# Shaping a nanobody for a DUF3303 domain-containing protein

The target, a DUF3303 domain-containing protein: MSLMDALFYWLQMKWVSSAHPDDEAARETLLFFAQILSEDHGLTSFEVSSMDAGKVHVTYLKFDGSSRTVWFDREAVEQLNREMFGSPDNGNDDSDEAEEEETV

The starting nanobody, numbered sequentially: EVQLLESGGGEVQPGGSLRLSCAASGFDISKSIMSWYRQAPGKQREWVSVISKQGGTIYAESVKGRFTISRDNAKNTLYLQMSSLRAEDTAVYYCAKSTFSRSGSERYWGQGTLVTVKP

Computed backbone of the complex, before any changes:
């Protein structure tokens, strides 16, 4: 699994866990992907550094001190929460647009 | 003591299927986050799939739609159903248990089972 893929899964779970703070399983899955980032990809830090309506930027630091910022499509990051916790239609059209633009 | 024993690996033709098993002992699989990893020759070990304590599943993009992670809590056994196998799926497959506490995180590994997809 590439670093970009691992960051994406971590972001998806960060979104899910933030939207559902009492969901212990979501929080542990978030920690699982954080473990992959730190132990398998050698990151010493990784965080959302900015966000707008279309993009989520992540800045990360490696053990050697090098730093990079990458970005992901915001709709794609929010997709898993809609798939896991949406009833029919929560992931579509009118409510979808409102939720995507307001949730960060 | 935590033990994880993988089985079910073997040789298969492209497009074929295999089911891997991971017998767990020393802990209750239903109360753990469980995962599959694989390591192809000359490559780093990579994550394949994870199942949460509540049964939620997530897959690496390379296997999504072809692999299914599941568990049988009564048998304390984790499974990976693999279908539509490709040459790039050739690897040693490991099951793993992850734990998270205030003092840090730990990952426990099985010995692995070899899957070979012949060209």
């Amino acid at each position: 699994m590439s670093l970009m893929d691992a960051l994406f899964y971590w972001l998806q779970m960060k979104w899910v866990s933030s939207a559902h703070p009492d969901d212990e399983a979501a929080r542990e899955t978030l920690l699982f992907f954080a473990q992959i980032l730190s132990e398998d990809h050698g990151l010493t830090s990784f965080e959302v550094s900015s966000m707008d309506a279309g993009k989520v930027h992540v800045t990360y630091l490696k053990f050697d001190g090098s730093s990079r910022t990458v970005w992901f499509d915001r709709e794609a990051v929010e997709q898993l929460n809609r798939e896991m916790f949406g009833s029919p239609d929560n992931g579509n059209d009118d409510s979808d647009e409102a939720e995507e633009e307001e949730t960060v | 003591e935590v033990q994880l024993l993988e089985s079910g690996g073997g040789e298969v033709q492209p497009g074929g299927s295999l089911r891997l098993s991971c017998a767990a002992s020393g802990f209750d699989i239903s109360k753990s986050i469980m995962s599959w990893y694989r390591q192809a020759p000359g490559k780093q070990r990579e994550w394949v799939s994870v199942i949460s304590k509540q049964g939620g599943t997530i897959y690496a993009e390379s296997v999504k739609g072809r692999f299914t992670i599941s568990r049988d809590n009564a048998k304390n056994t984790l499974y990976l159903q693999m279908s539509s196998l490709r040459a790039e799926d050739t690897a040693v497959y490991y099951c793993a248990k992850s734990t998270f506490s205030r003092s840090g995180s730990e990952r426990y590994w099985g010995q692995g089972t070899l899957v070979t997809v012949k060209p």

All structures and outcomes here are computed predictions, and none has been checked by experiment.

## The binder's loops along the target's E24–D40 stretch

What happens with S35F/R107D? The binder's S35, in CDR1, rests against target F32, while R107, in CDR3, lies on target Q35 and forms salt bridges with E39 and D40. The mutant ranks far below the starting design, which remains the baseline, and it cannot be placed reliably on the target. Aspartate probably repels the two acids, and phenylalanine may crowd F32.

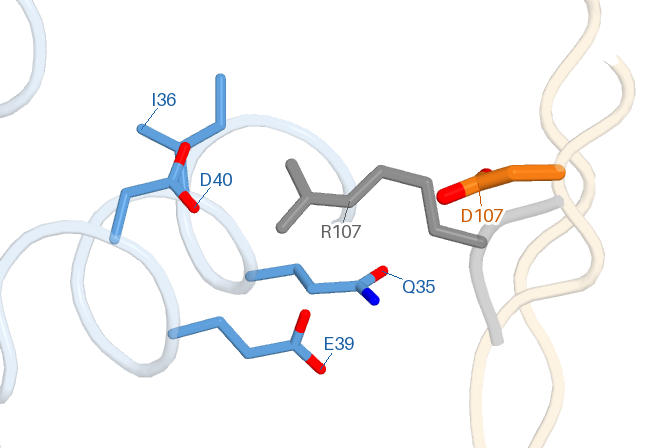
R107D near target Q35, E39 and D40, with the old side chain gray, the new one orange and target residues blue. These views use one predicted model apiece and draw its polar contacts as dashes; the text counts only contacts that most of the models share.

How does I33L/K53R/G56Y fare? Binder I33 touches target F32, and in CDR2, K53 pairs with target E28 while G56 has no steady partner. The modelled interface improves, making this the baseline. L33 meets target E28 and F32, R53 bridges to both E24 and E28, and Y56 reaches M84. Together these gains seem to outweigh a lost hydrogen bond from binder S98 to target Q35.

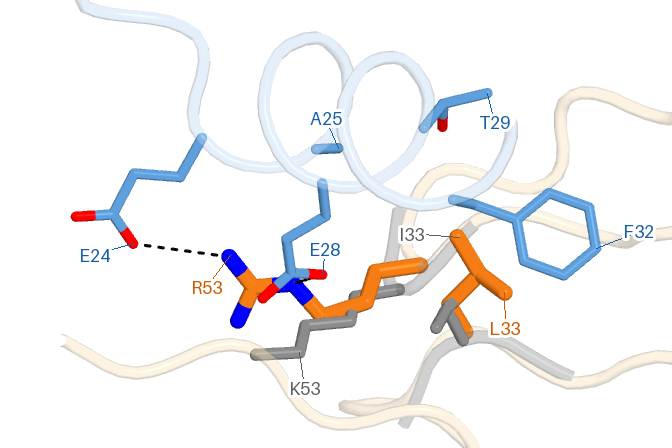
I33L and K53R beside target E24, E28 and F32.

What about R53D/S98M, given that R53 pairs with target E24 and E28 and S98 only grazes target F32 and Q35? It comes out far behind in the prediction, with no dependable binding arrangement. An acid facing two glutamates is a likely cause, though the longer methionine may contribute.

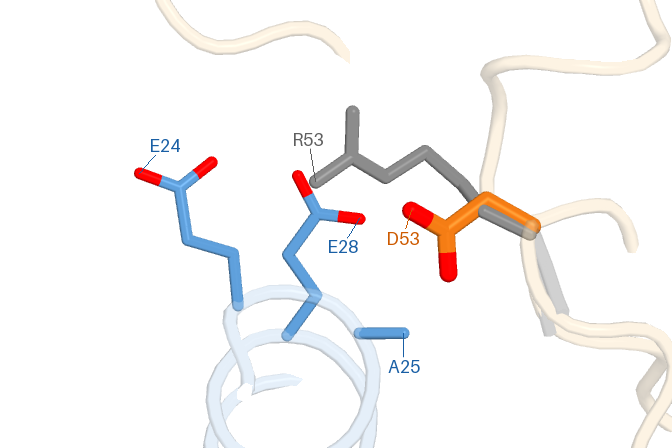
R53D laid onto the earlier design's pose, near target E24, A25 and E28.

Where does L33D/R53Y/S98V land? It changes the same two binder positions along with L33, which sits against target E28 and F32. The mutant ranks far lower, and its placement is uncertain. Plausibly, aspartate suits neither an acidic nor an aromatic neighbor, and tyrosine cannot replace arginine's salt bridges.

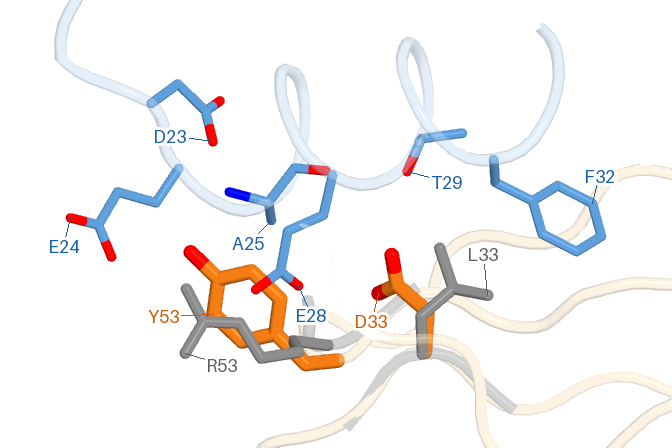
R53Y and L33D overlaid on the earlier pose, with target E24, E28 and F32.

What does Q54D/S101R/R107L do? Binder Q54 touches target A25, S101 has no steady contact, and R107 engages target Q35, E39 and D40. The modelled interface deteriorates. D54 keeps A25 but sits near the like-charged target D23, while neither R101 nor L107 holds a partner. Binder Y56 gains target L80, and binder E46 loses its hydrogen bond to the backbone of target M1. Repulsion and the missing salt bridges probably account for the decline.

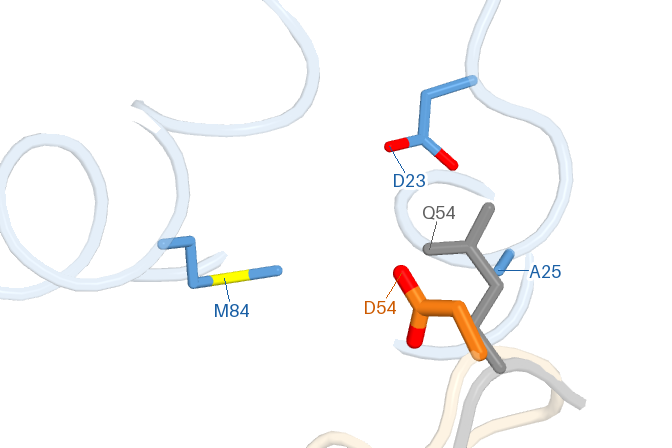
Q54D beside target D23, A25 and M84.

## CDR3 and the surface around target F32

How does K31S/S101R/S105P compare? Of these binder residues, only S105 has a steady contact, a hydrogen bond to target Q35. The combination is predicted to be severely damaging and gives no trustworthy complex. Proline removes the hydroxyl and restricts the backbone, so it may distort CDR3, but the contacts alone do not explain so large a drop.

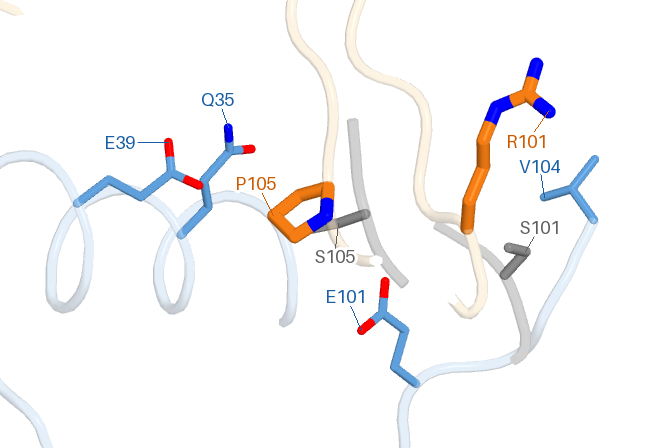
S105P and S101R with target residues including Q35 and E39.

What follows from V50I/F100Y, where V50 touches target F32 and F100 lies against target L31 and F32? The mutant falls far behind in the prediction and finds no convincing position. It adds only a carbon at one site and a hydroxyl at the other, which suggests that the fit around F32 leaves little room for extra bulk or polarity.

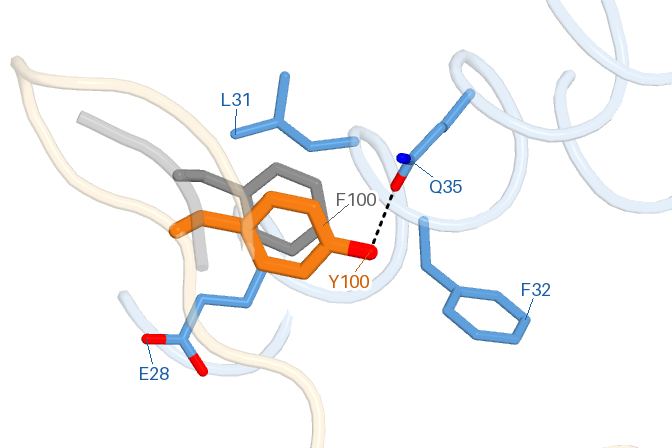
F100Y near target E28, L31, F32 and Q35.

And R53L/I58L? Binder R53 bridges to target E24 and E28, and I58 nestles against target Y9 and F33. This pair ranks much lower, with no reliable placement. Leucine at 53 cannot pair with acids, and at 58 its different branching may alter the fit against the rings.

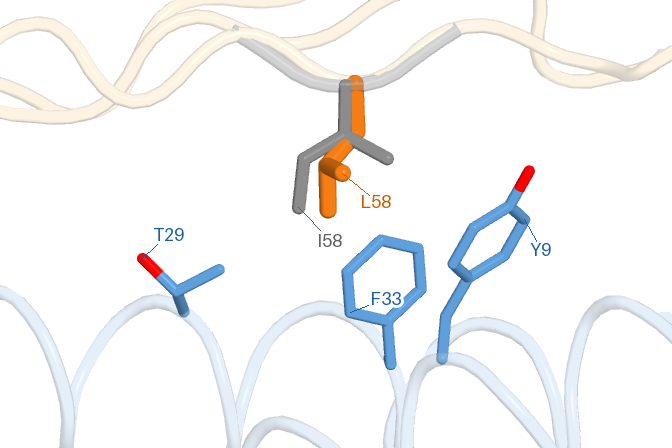
I58L laid onto the earlier pose, beside target Y9, T29 and F33.

What is the effect of F100V/E106W, when F100 covers target L31 and F32 and E106 merely brushes target Q35? The modelled interface deteriorates sharply, leaving no contacts that can be trusted. Valine probably covers too little of the nonpolar patch, and tryptophan may be awkward to accommodate in the loop.

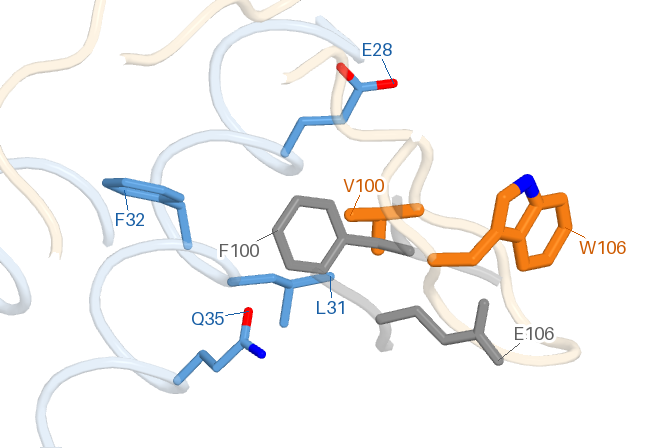
F100V and E106W with target L31, F32 and Q35.

How does F100V/R107W perform? Here the same mutation over target L31 and F32 accompanies replacement of the arginine that pairs with target E39 and D40. It too ranks far lower, without a settled binding mode. The likely cost is that CDR3 gives up an aromatic contact and its salt bridges at once.

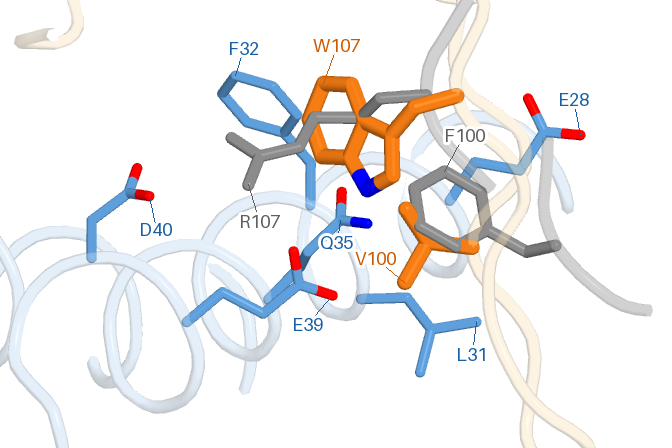
F100V and R107W overlaid on the earlier pose, with target L31, F32, E39 and D40.

What comes of L33Y/S35N/F100W, which replaces three binder residues that all touch target F32? It is predicted to be highly damaging, and no credible complex emerges. Every replacement is larger, so crowding around F32 is a reasonable inference, although no single mutation can be blamed.

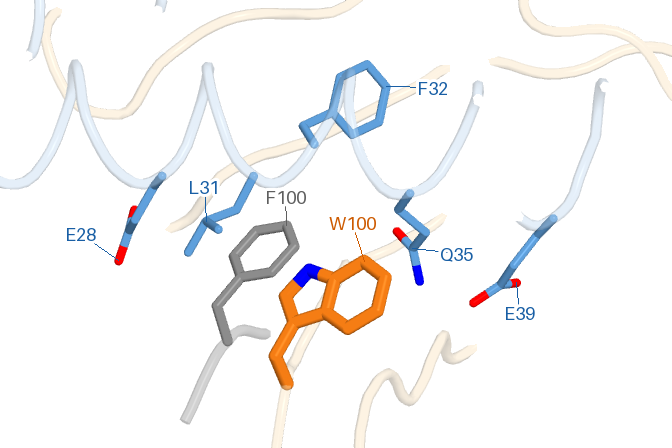
F100W laid onto the earlier pose, near target L31, F32 and Q35.

## CDR2 and the patch at target Y9 and F33

Where does I58F/S98T stand? Binder I58 contacts target Y9 and F33, while S98 skims target F32 and Q35. The mutant comes out ahead in the prediction and becomes the baseline. F58 keeps both aromatic partners and adds target M13, T29 and L80, whereas T98 stays marginal. Some packing is lost, including binder L33 on target E28 and binder Y37 on target F32, but the ring probably compensates by filling a largely nonpolar hollow.

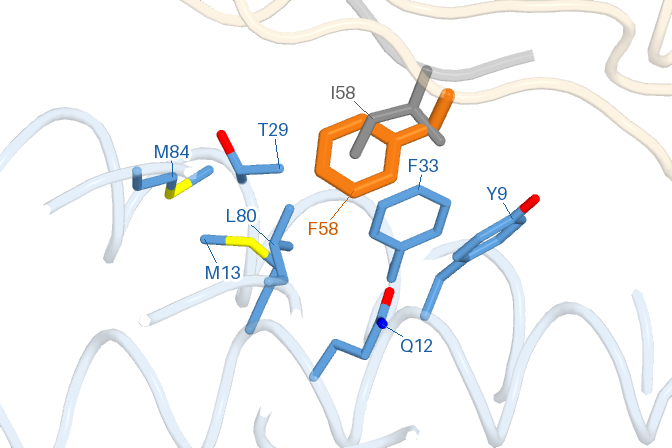
I58F among target Y9, M13, T29, F33 and L80.

What does Y59R/T98S bring? Binder Y59 hydrogen-bonds through its backbone to target Y9, and T98 lightly touches target F32 and Q35. The ranking is essentially unchanged, so the baseline stays. R59 keeps the bond, as a backbone interaction allows, S98 grazes F32, and binder L33 regains target E28. That serine is tolerated here hints that F58 mattered more in the preceding gain.

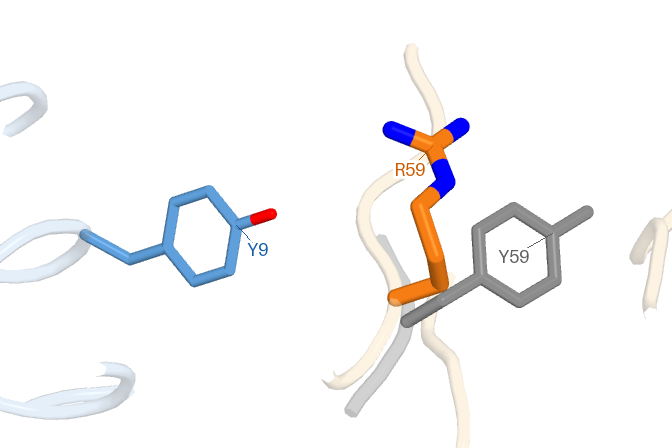
Y59R beside target Y9.

How about S35V/V50M/T98S, with S35 and V50 both against target F32 and T98 scarcely touching it? This mutant ranks lower. V35 and M50 still meet F32, and M50 also reaches target F33. However, binder W47, in the framework, loses target Y9, and binder L33 trades target T29 for E28. The bulkier side chains may be disturbing their neighbors' fit.

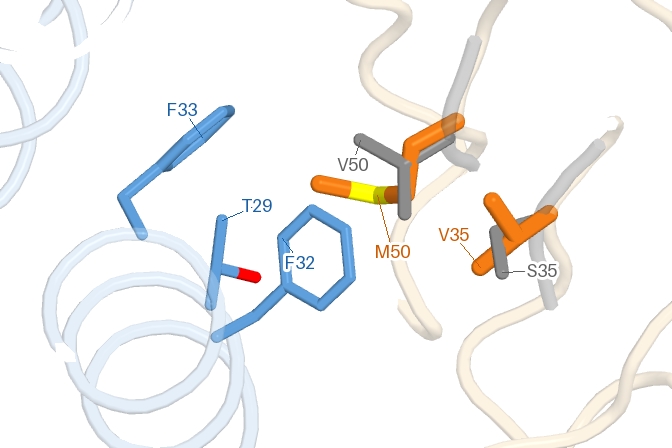
V50M and S35V near target T29, F32 and F33.

What results from L33F/F58Y? Binder L33 now lies on target T29 and F32, and F58 sits among target Y9, M13, T29, F33 and L80. The prediction puts the mutant far behind and cannot place it with confidence. A ring at 33 may be too large, and a hydroxyl at 58 may be costly to bury.

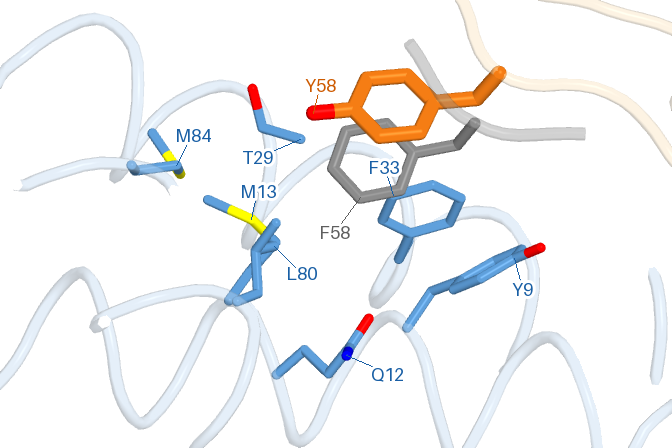
F58Y among target Y9, M13, T29, F33 and L80.

## CDR2 between target D23 and M84

How does S52N/Q54R turn out? Binder S52 hardly reaches target T29, while Q54 hydrogen-bonds to target D23 and rests on A25. The modelled interface improves, and both mutations join the baseline. N52 forms a hydrogen bond with T29, and R54 a salt bridge with D23. Either may help, and a preference for positive charge at 54 would fit the lower rank of the earlier mutant carrying aspartate there.

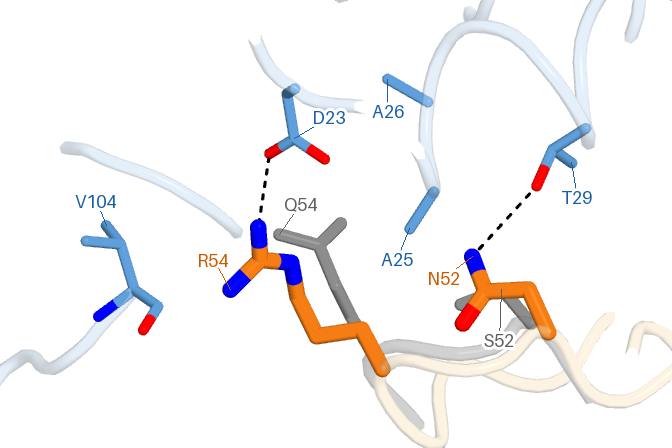
Q54R and S52N beside target D23, A25 and T29.

What happens under R53A/F58V/E106S? Binder R53 pairs with target E24 and E28, F58 fills the hollow by target Y9, and E106 grazes target Q35. The mutant ranks far lower. A53 has no salt bridges, V58 retains only target Y9 and F33, and S106 remains peripheral. The nanobody shifts, making new contacts through R54 and Y56, but its W47 loses target Y9 and F33 and its Y59 loses the backbone bond. Shrinking two anchors probably lets it slide.

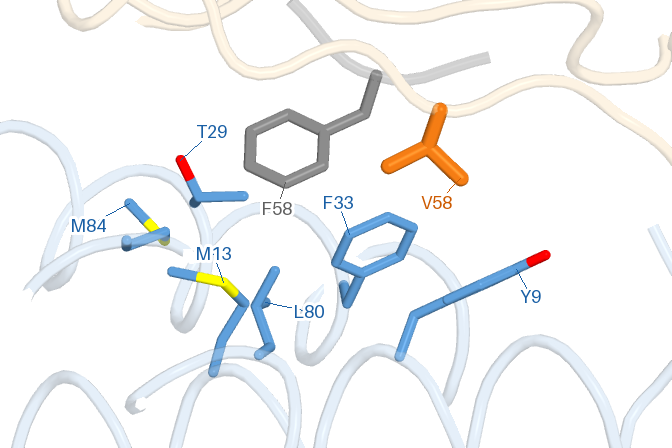
F58V with target Y9, M13, T29, F33 and L80.

What of Y56M/F58Y, where Y56 leans on target M84 and F58 occupies the neighboring hollow? The modelled interface deteriorates greatly. M56 touches target L80 and M84, while Y58 keeps target Y9, T29 and F33 but loses M13 and L80. Both mutants containing Y58 fare badly, which suggests an unwelcome hydroxyl, although neither tests it alone.

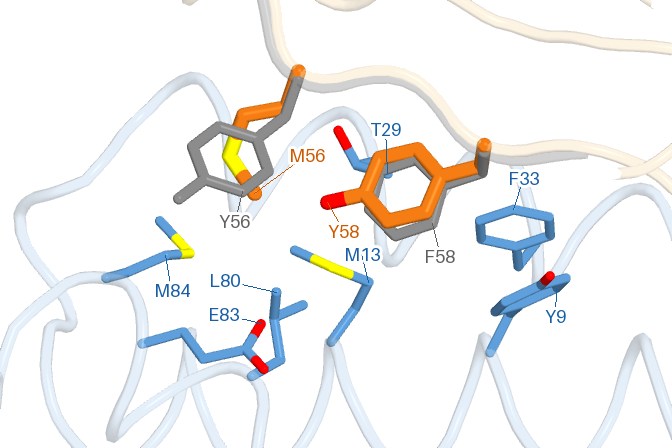
F58Y and Y56M near target Y9, M13, F33, L80 and M84.

## The whole interface

The best design carries I33L/S52N/K53R/Q54R/G56Y/I58F/S98T. It ranks far higher than the start, and its interface is predicted with confidence.

Its sequence: EVQLLESGGGEVQPGGSLRLSCAASGFDISKSLMSWYRQAPGKQREWVSVINRRGYTFYAESVKGRFTISRDNAKNTLYLQMSSLRAEDTAVYYCAKTTFSRSGSERYWGQGTLVTVKP

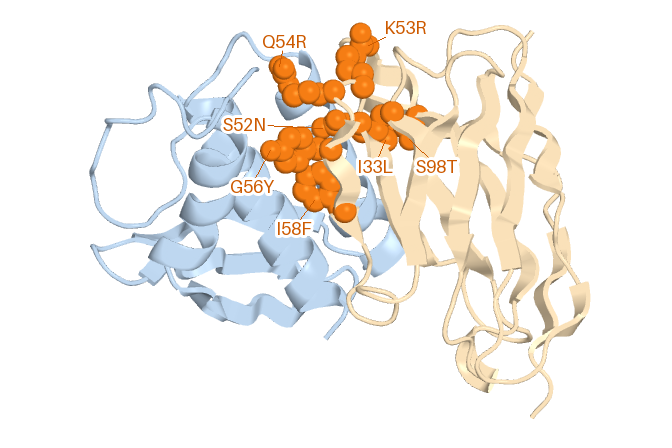
The final complex, with the target pale blue, the binder pale orange and side chains that differ from the start as orange spheres.

The predictions favor a closely fitted nonpolar center flanked by positive charge. On one flank, binder R53 and R54 pair with the target's D23, E24 and E28 cluster, and on the other, binder R107 pairs with target E39 and D40. Hydrogen bonds from binder N52 to target T29 and from binder S105 to target Q35 accompany them.

In the center, the favored binder has phenylalanine at 58 for the hollow by target Y9 and F33, and at 100 for target L31 and F32. Its modestly sized L33, S35 and V50 surround target F32, while its W47 and Y56 extend the packing to target I36 and M84, respectively. Binder position 59 works through its backbone and appears more permissive.

Because the mutations come in groups, each warning is an inference. Still, the predictions argue against acidic or neutral replacements for those three arginines, extra bulk around target F32, and swapping either phenylalanine for valine or even tyrosine.